Designing a minibinder for a thioesterase superfamily protein

A tryptophan on a strand stands out in a site built mostly from loops, with a second tryptophan and several acidic residues sharing the surface. The site belongs to the target, a thioesterase superfamily protein from Alphaproteobacteria, and the binder is a helical design of 74 residues.

Target sequence: MTSEIHLDPPTEGFKRHFRQSPLTNPWGPLYSKNTGSAIHIGLWLAEPHTNSRGLAHGGLITALADNAMGLSCGLGIENIAGLVTVGLTVDFLSSARIGQWLEVQPEVVKTGSTLSFAQCLVTADDKACARANATFSVLKR

Starting binder sequence: GRRARLEELVREVERGAPPRQTRAFVRRVRFYVRSALKRHPGDPEVQAFVRFARAAVPRLLRLAARREREERRR

Backbone model:
């Protein structure tokens, strides 16, 4: 089947996501926006993103939340070797469906030399559908 | 711009998109319209885009319904 027919992102500042990932590349097109303090990730939900009930897969939401929170923590860290997810909790608040704009909106809570902490809201067409928090281990040079 | 891109996509959907994809496209258009109006309510270009989109939606929904009936006959 040919690609889904997608509109551009519904708000300004989103560009094709700069990070390549074998897990998430097939979910494309993914978009990201650098707000200065966070990296938002967004996409138009389509059939490949769904669970067996035809709703956005919780695992997809979880992976995007992890990616967006980690990237956001990295914005404030020069010369890091990497970030490794230590803890991740996701609360699913409501379902999200094909055709909606799914967006992860992170907030960095604390950036330390060893650990960094972030949280996010995930929305579908601006309605909250999940929230998450994460702890990342900062790998030093 | 934004209107020209929507016109192109509407034509692509009309050419032969499956009904499920057509209905998903309509949902995307509705949110896009709502988002654009919220951010730029008085912008004439946004208003023209919204008028085009609102005219296209009923046509696309009728098309999706027709194609769904065709699928059920198989």

All structures and effects here come from comparing computed models of the complex, and none is measured. Each step mutates the baseline, meaning the best binder so far.

Step 1. What does Arg5Ile + Arg20Lys + Arg34His do to the starting design?

Result: Predicted affinity decreases. On the binder's first helix, the new isoleucine settles against target Ile5, but binder Glu12, Val13 and Phe25 all lose contact with that residue. On the second helix, position 20 gives up its salt bridge to target Glu47, and position 34 its hydrogen bond to the backbone of target Asp125. Any of these losses could contribute.

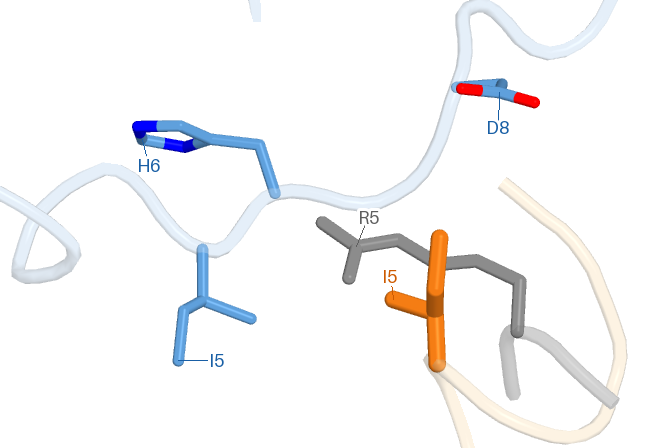
Arg5Ile is shown with the old side chain in gray, the new one in orange, and target Ile5, His6 and Asp8 in blue. Here and below, any dashes link polar atoms that lie close in one sampled model; the text counts only contacts that most of the models share.

Step 2. How does Tyr32Thr, on the second helix, affect the design?

Result: It is predicted to strengthen binding and becomes the baseline. The tyrosine lies against target Leu7, Pro9, Pro10 and Trp44, whereas threonine keeps only Pro10. Binder Ser35 also loses its hydrogen bond to the target backbone, but binder Val29 now reaches target Leu7. Perhaps the smaller side chain lets the helix sit more comfortably.

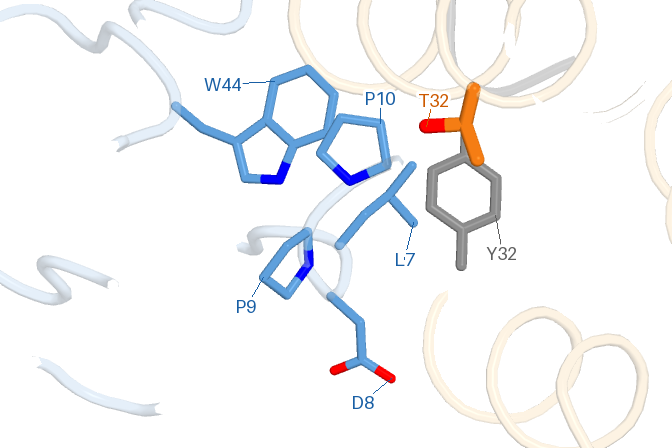
Tyr32Thr is shown beside target Leu7, Pro9, Pro10 and Trp44.

Step 3. What follows from Phe31Ile + Arg39Pro?

Result: The pair is predicted to be very harmful, and no reliable bound arrangement emerges. In the baseline, binder Phe31 nestles among target Pro10, Trp44, Trp101, Asp125 and Asp126, while binder Arg39 rests on target Thr11. Isoleucine may fill the ring's place poorly, and proline may distort the end of the second helix.

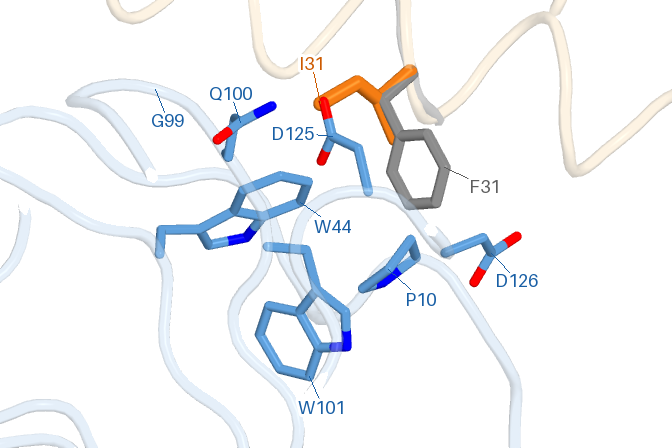
Phe31Ile, overlaid on the earlier design's pose, appears with target Pro10, Trp44 and Trp101.

Step 4. How does Arg28Leu + Thr32Ile fare?

Result: Predicted affinity decreases sharply, leaving the binder's placement uncertain. Binder Arg28, on the second helix, normally pairs with target Glu4, hydrogen-bonds to the backbone of Leu45 and leans on Leu7, Trp44 and Gly99. A leucine side chain can make neither polar link, although the change at position 32, beside target Pro10, may also matter.

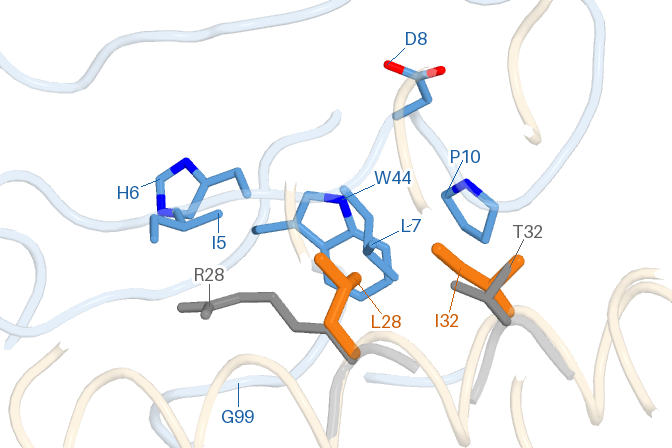
Arg28Leu + Thr32Ile is superimposed on the earlier design's pose, near target Leu7, Pro10, Trp44 and Gly99.

Step 5. What is the effect of Arg20His + Arg27Gln + Arg39Leu?

Result: The set is predicted to be roughly neutral, so the baseline stays. The salt bridge to target Glu47 disappears, while binder Leu39 keeps the contact with target Thr11. Position 27 loses its hydrogen bond to the backbone of target Ile98, but no longer holds a positive charge near target Arg97. That relief may offset the losses.

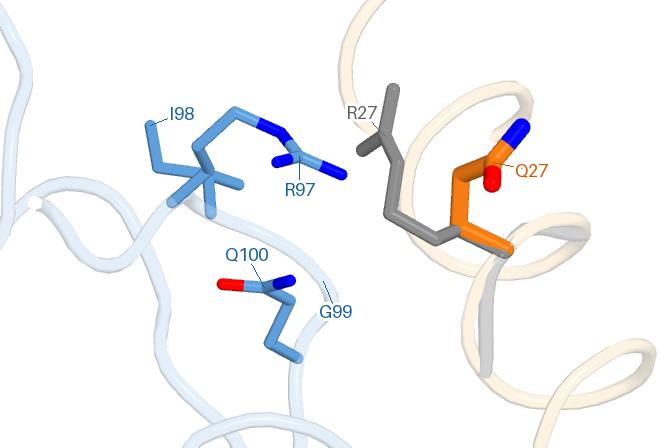
Arg27Gln is drawn with target Arg97, Ile98, Gly99 and Gln100.

Step 6. What happens with Phe31His alone?

Result: It is predicted to weaken binding greatly, and the complex cannot be modelled with confidence. This time the effect belongs to position 31 alone. Histidine is aromatic but smaller and more polar, which suggests that the surface around target Trp44 and Trp101 prefers a hydrophobic ring.

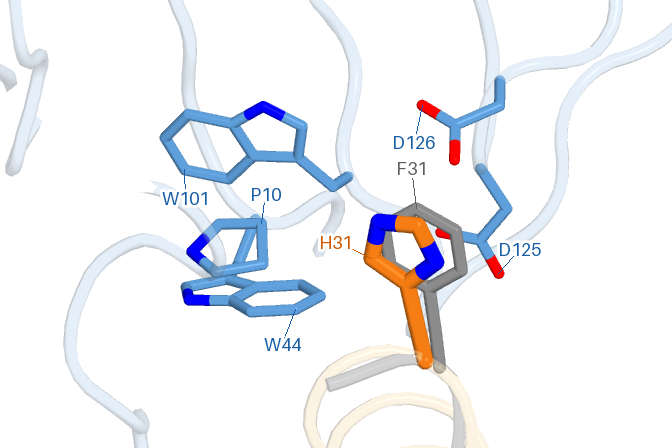
Phe31His appears among target Pro10, Trp44, Trp101, Asp125 and Asp126.

Step 7. How does Arg27Phe + Phe31Val + Arg39Lys compare with the baseline?

Result: It is predicted to be highly deleterious, with no dependable pose to inspect. Given step 6, losing binder Phe31 is a likely cause. A ring at position 27 does not rescue the design, and the separate effects of the mutations are unknown.

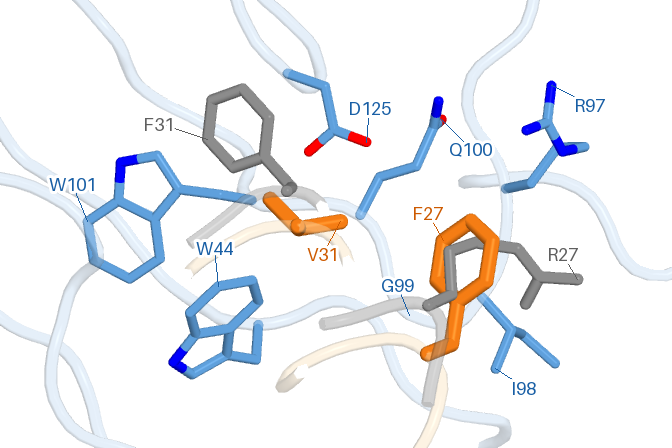
Phe31Val + Arg27Phe is shown with target Trp44, Arg97, Gly99 and Trp101.

Step 8. What does Arg2Met + Glu12Arg + Ser35Trp do?

Result: A large decrease in predicted affinity follows. On the second helix, Trp35 presses on target Pro10 and Thr11, which serine only grazes, and binder Arg39 loses its hold on Thr11. On the first helix, Met2 makes no lasting contact and Arg12 still meets target Ile5. Crowding by tryptophan is possible, but the contacts do not explain so large a drop.

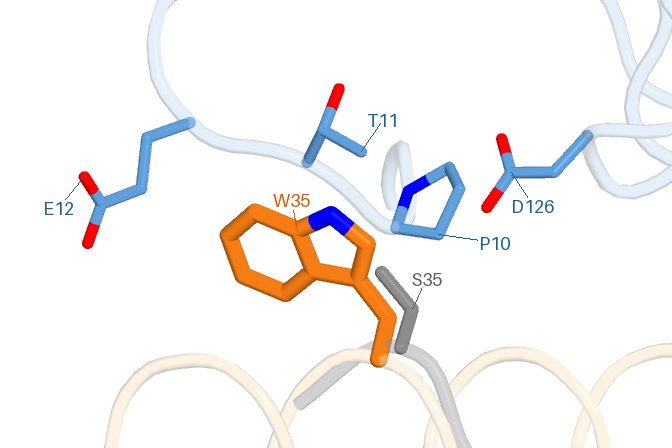
Ser35Trp is drawn beside target Pro10, Thr11, Glu12 and Asp126.

Step 9. What comes of Arg28Ile + Arg39Asn?

Result: The pair is predicted to be harmful. Binder Ile28 still lies against target Leu7, Trp44 and Gly99, and gains a main-chain hydrogen bond with Gly99, but the links to Glu4 and Leu45 are gone. Binder Asn39 only brushes target Thr11. Binder Phe25 and Val29 also leave target Leu7, and new contacts from binder Thr32 and Ser35 apparently do not compensate.

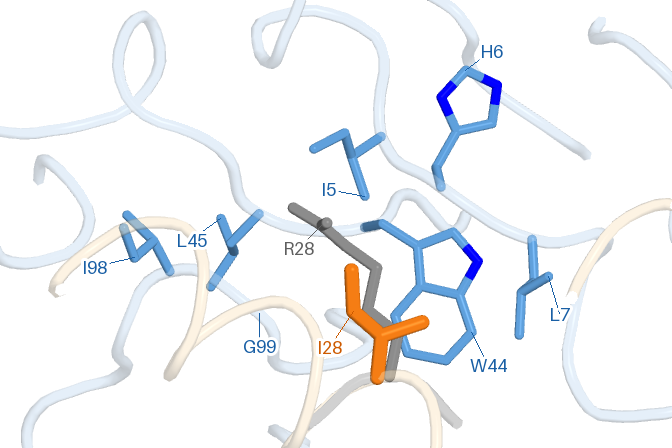
Arg28Ile appears with target Leu7, Trp44, Leu45 and Gly99.

Step 10. How does the design respond to Glu12Gln?

Result: The mutation is predicted to be harmless but brings no clear gain, so it is not kept. The first-helix contact with target Ile5 becomes marginal, suggesting that neither this contact nor the charge matters much.

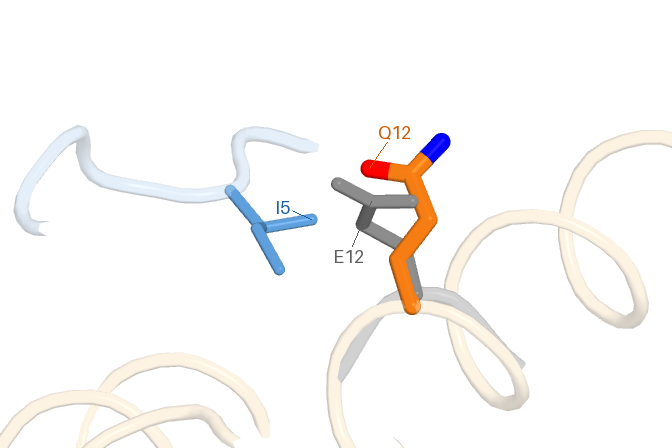
Binder mutation Glu12Gln is shown next to target Ile5.

Step 11. What is the outcome of Gln21His + Phe25Ile + Arg28Tyr?

Result: Binding is predicted to weaken severely, and the binder finds no convincing position. In the baseline, binder Gln21 contacts target Thr2 and Glu4, binder Phe25 covers target Ile5 and Leu7, and binder Arg28 engages target Glu4 and Leu7. Changing them together may loosen the second helix's grip on the target's N-terminal stretch.

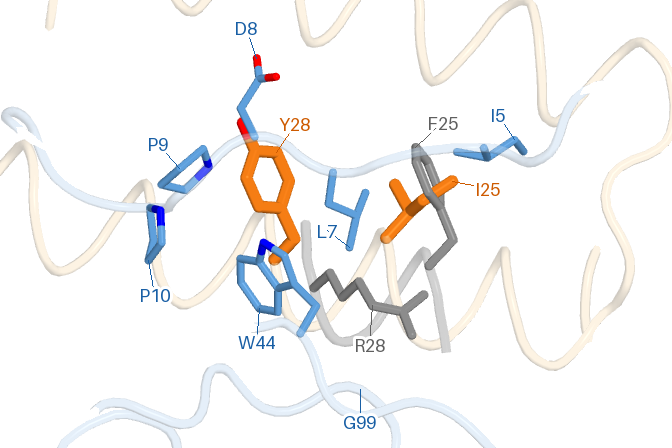
Arg28Tyr + Phe25Ile is drawn with target Ile5, Leu7, Trp44 and Gly99.

Step 12. How does Ala24Asp + Arg39Ile turn out?

Result: It is predicted to be strongly deleterious and yields no trustworthy complex. Binder Ala24, on the second helix, sits close to target Glu4, Ile98 and Gly99, where aspartate could bring crowding or charge repulsion. Isoleucine at position 39, near target Thr11, may share the blame.

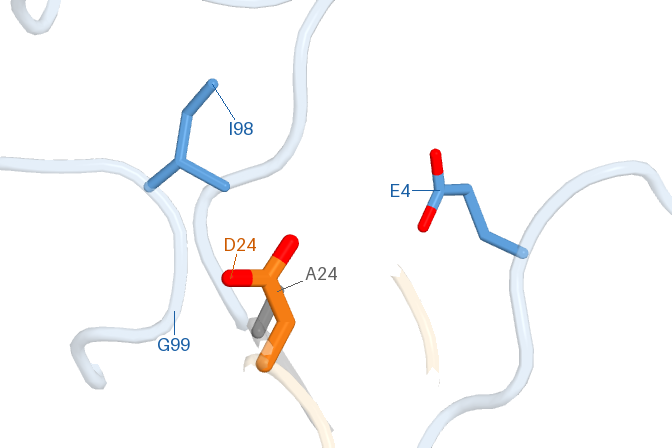
Ala24Asp is shown near target Glu4, Ile98 and Gly99.

Step 13. What happens with Arg20Leu + Arg28Gln?

Result: Predicted affinity increases, and both mutations join Tyr32Thr in the baseline. Binder Gln28 lies against target His6, Leu7, Trp44 and Gly99, and hydrogen-bonds to the backbone of Leu7 instead of Leu45. Binder Thr32 also reaches target Leu7, while binder Leu20 only skims target Glu47 and Ile98. The salt bridges to target Glu4 and Glu47 are lost, so the amide's fit may count for more than charge, though neither mutation is tested alone.

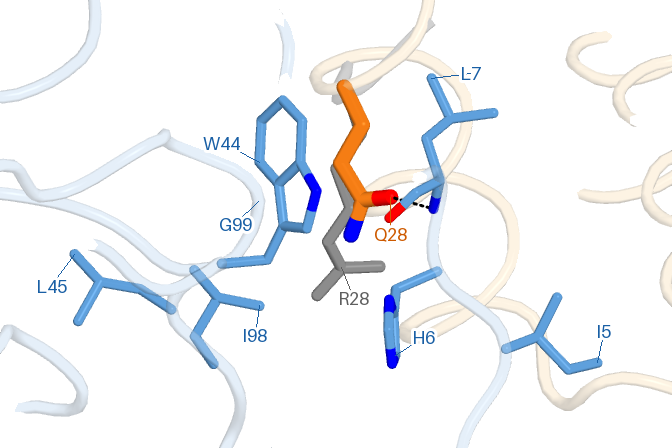
Arg28Gln appears with target His6, Leu7, Trp44, Leu45 and Gly99.

Step 14. What does Ala24Lys do?

Result: It is predicted to be very harmful. Alanine now rests on target Ile98. Lysine keeps that contact, adds Gly99 and forms salt bridges with target Glu4 and Glu47, so the contacts alone do not explain the loss. Together with step 12, it suggests little tolerance for a larger, charged side chain of either sign.

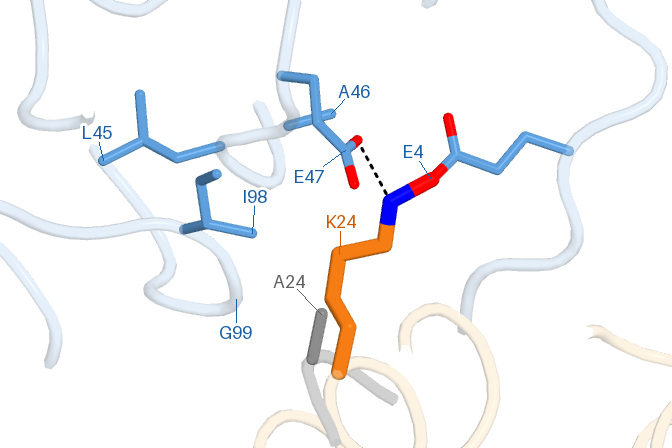
Ala24Lys is drawn among target Glu4, Glu47, Ile98 and Gly99.

Step 15. How does Val13Ser, on the first helix, fare?

Result: It is predicted to weaken binding. Valine sits against target Ile5, which serine hardly reaches. The smaller, polar side chain probably gives up useful hydrophobic contact.

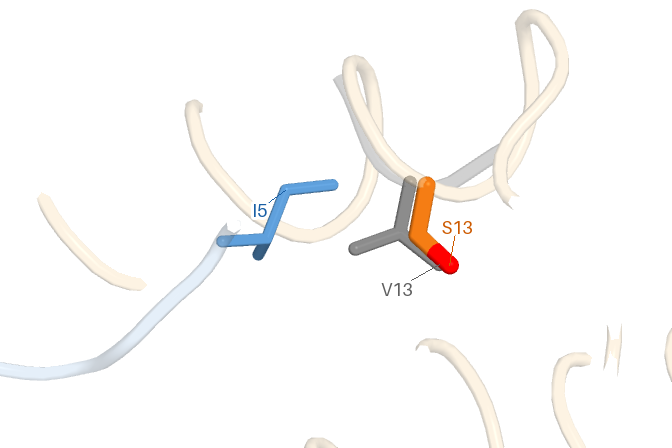
Val13Ser is shown beside target Ile5.

Step 16. What is the effect of Ala17Ser + Ser35Val + Ala36Tyr?

Result: The set is predicted to be helpful and is carried forward. Binder Val35 settles onto target Pro10, and binder Tyr36 lightly touches the same proline. Ser17, in a binder loop, grazes target Ile5 just as alanine does, and binder Gln21 regains contact with target Glu4. A compact hydrophobic group against the proline ring is a plausible benefit, but no single mutation can be credited.

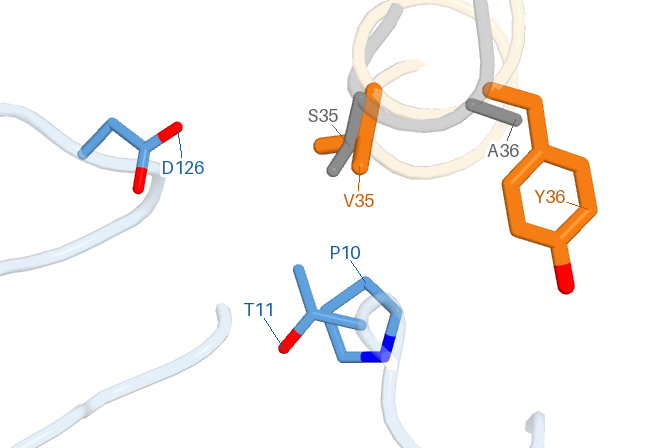
Ser35Val + Ala36Tyr appears with target Pro10, Thr11 and Asp126.

The best design overall carries Ala17Ser + Arg20Leu + Arg28Gln + Tyr32Thr + Ser35Val + Ala36Tyr. Its predicted affinity is far above that of the start, and its interface is modelled with confidence.

Final binder sequence: GRRARLEELVREVERGSPPLQTRAFVRQVRFTVRVYLKRHPGDPEVQAFVRFARAAVPRLLRLAARREREERRR

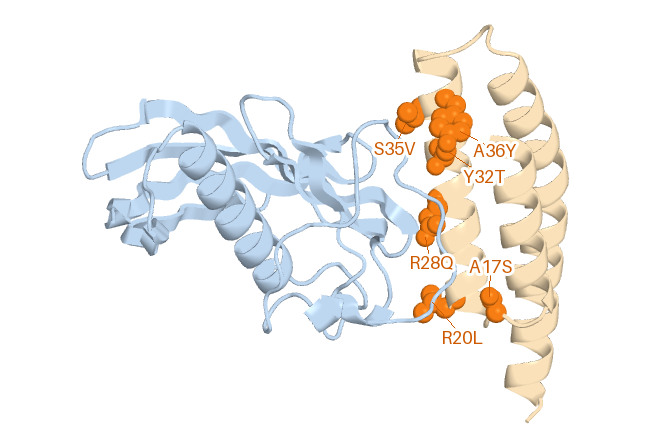
The whole final complex shows the target in pale blue and the binder in pale orange, with side chains that differ from the start as orange spheres.

Against this target, the predictions favor an interface carried mainly by the binder's second helix. Position 31 calls for phenylalanine against target Pro10, Trp44 and Trp101. Position 28 appears to need a side chain that can both pack and hydrogen-bond to the target backbone, as glutamine does. Compact residues suit the nearby binder positions: alanine at 24, threonine at 32 and, less certainly, valine at 35. Hydrophobic binder residues Leu9, Val13, Phe25 and Val29 together cover target Ile5 and Leu7.

The predictions disfavor replacing binder Phe31, placing a charged residue at 24 or putting serine at 13. Leucine, isoleucine or tyrosine at 28 and tryptophan at 35 also look best avoided, though they appear only alongside other mutations. Despite the site's acidic residues, the models seem to reward close fit more than added salt bridges.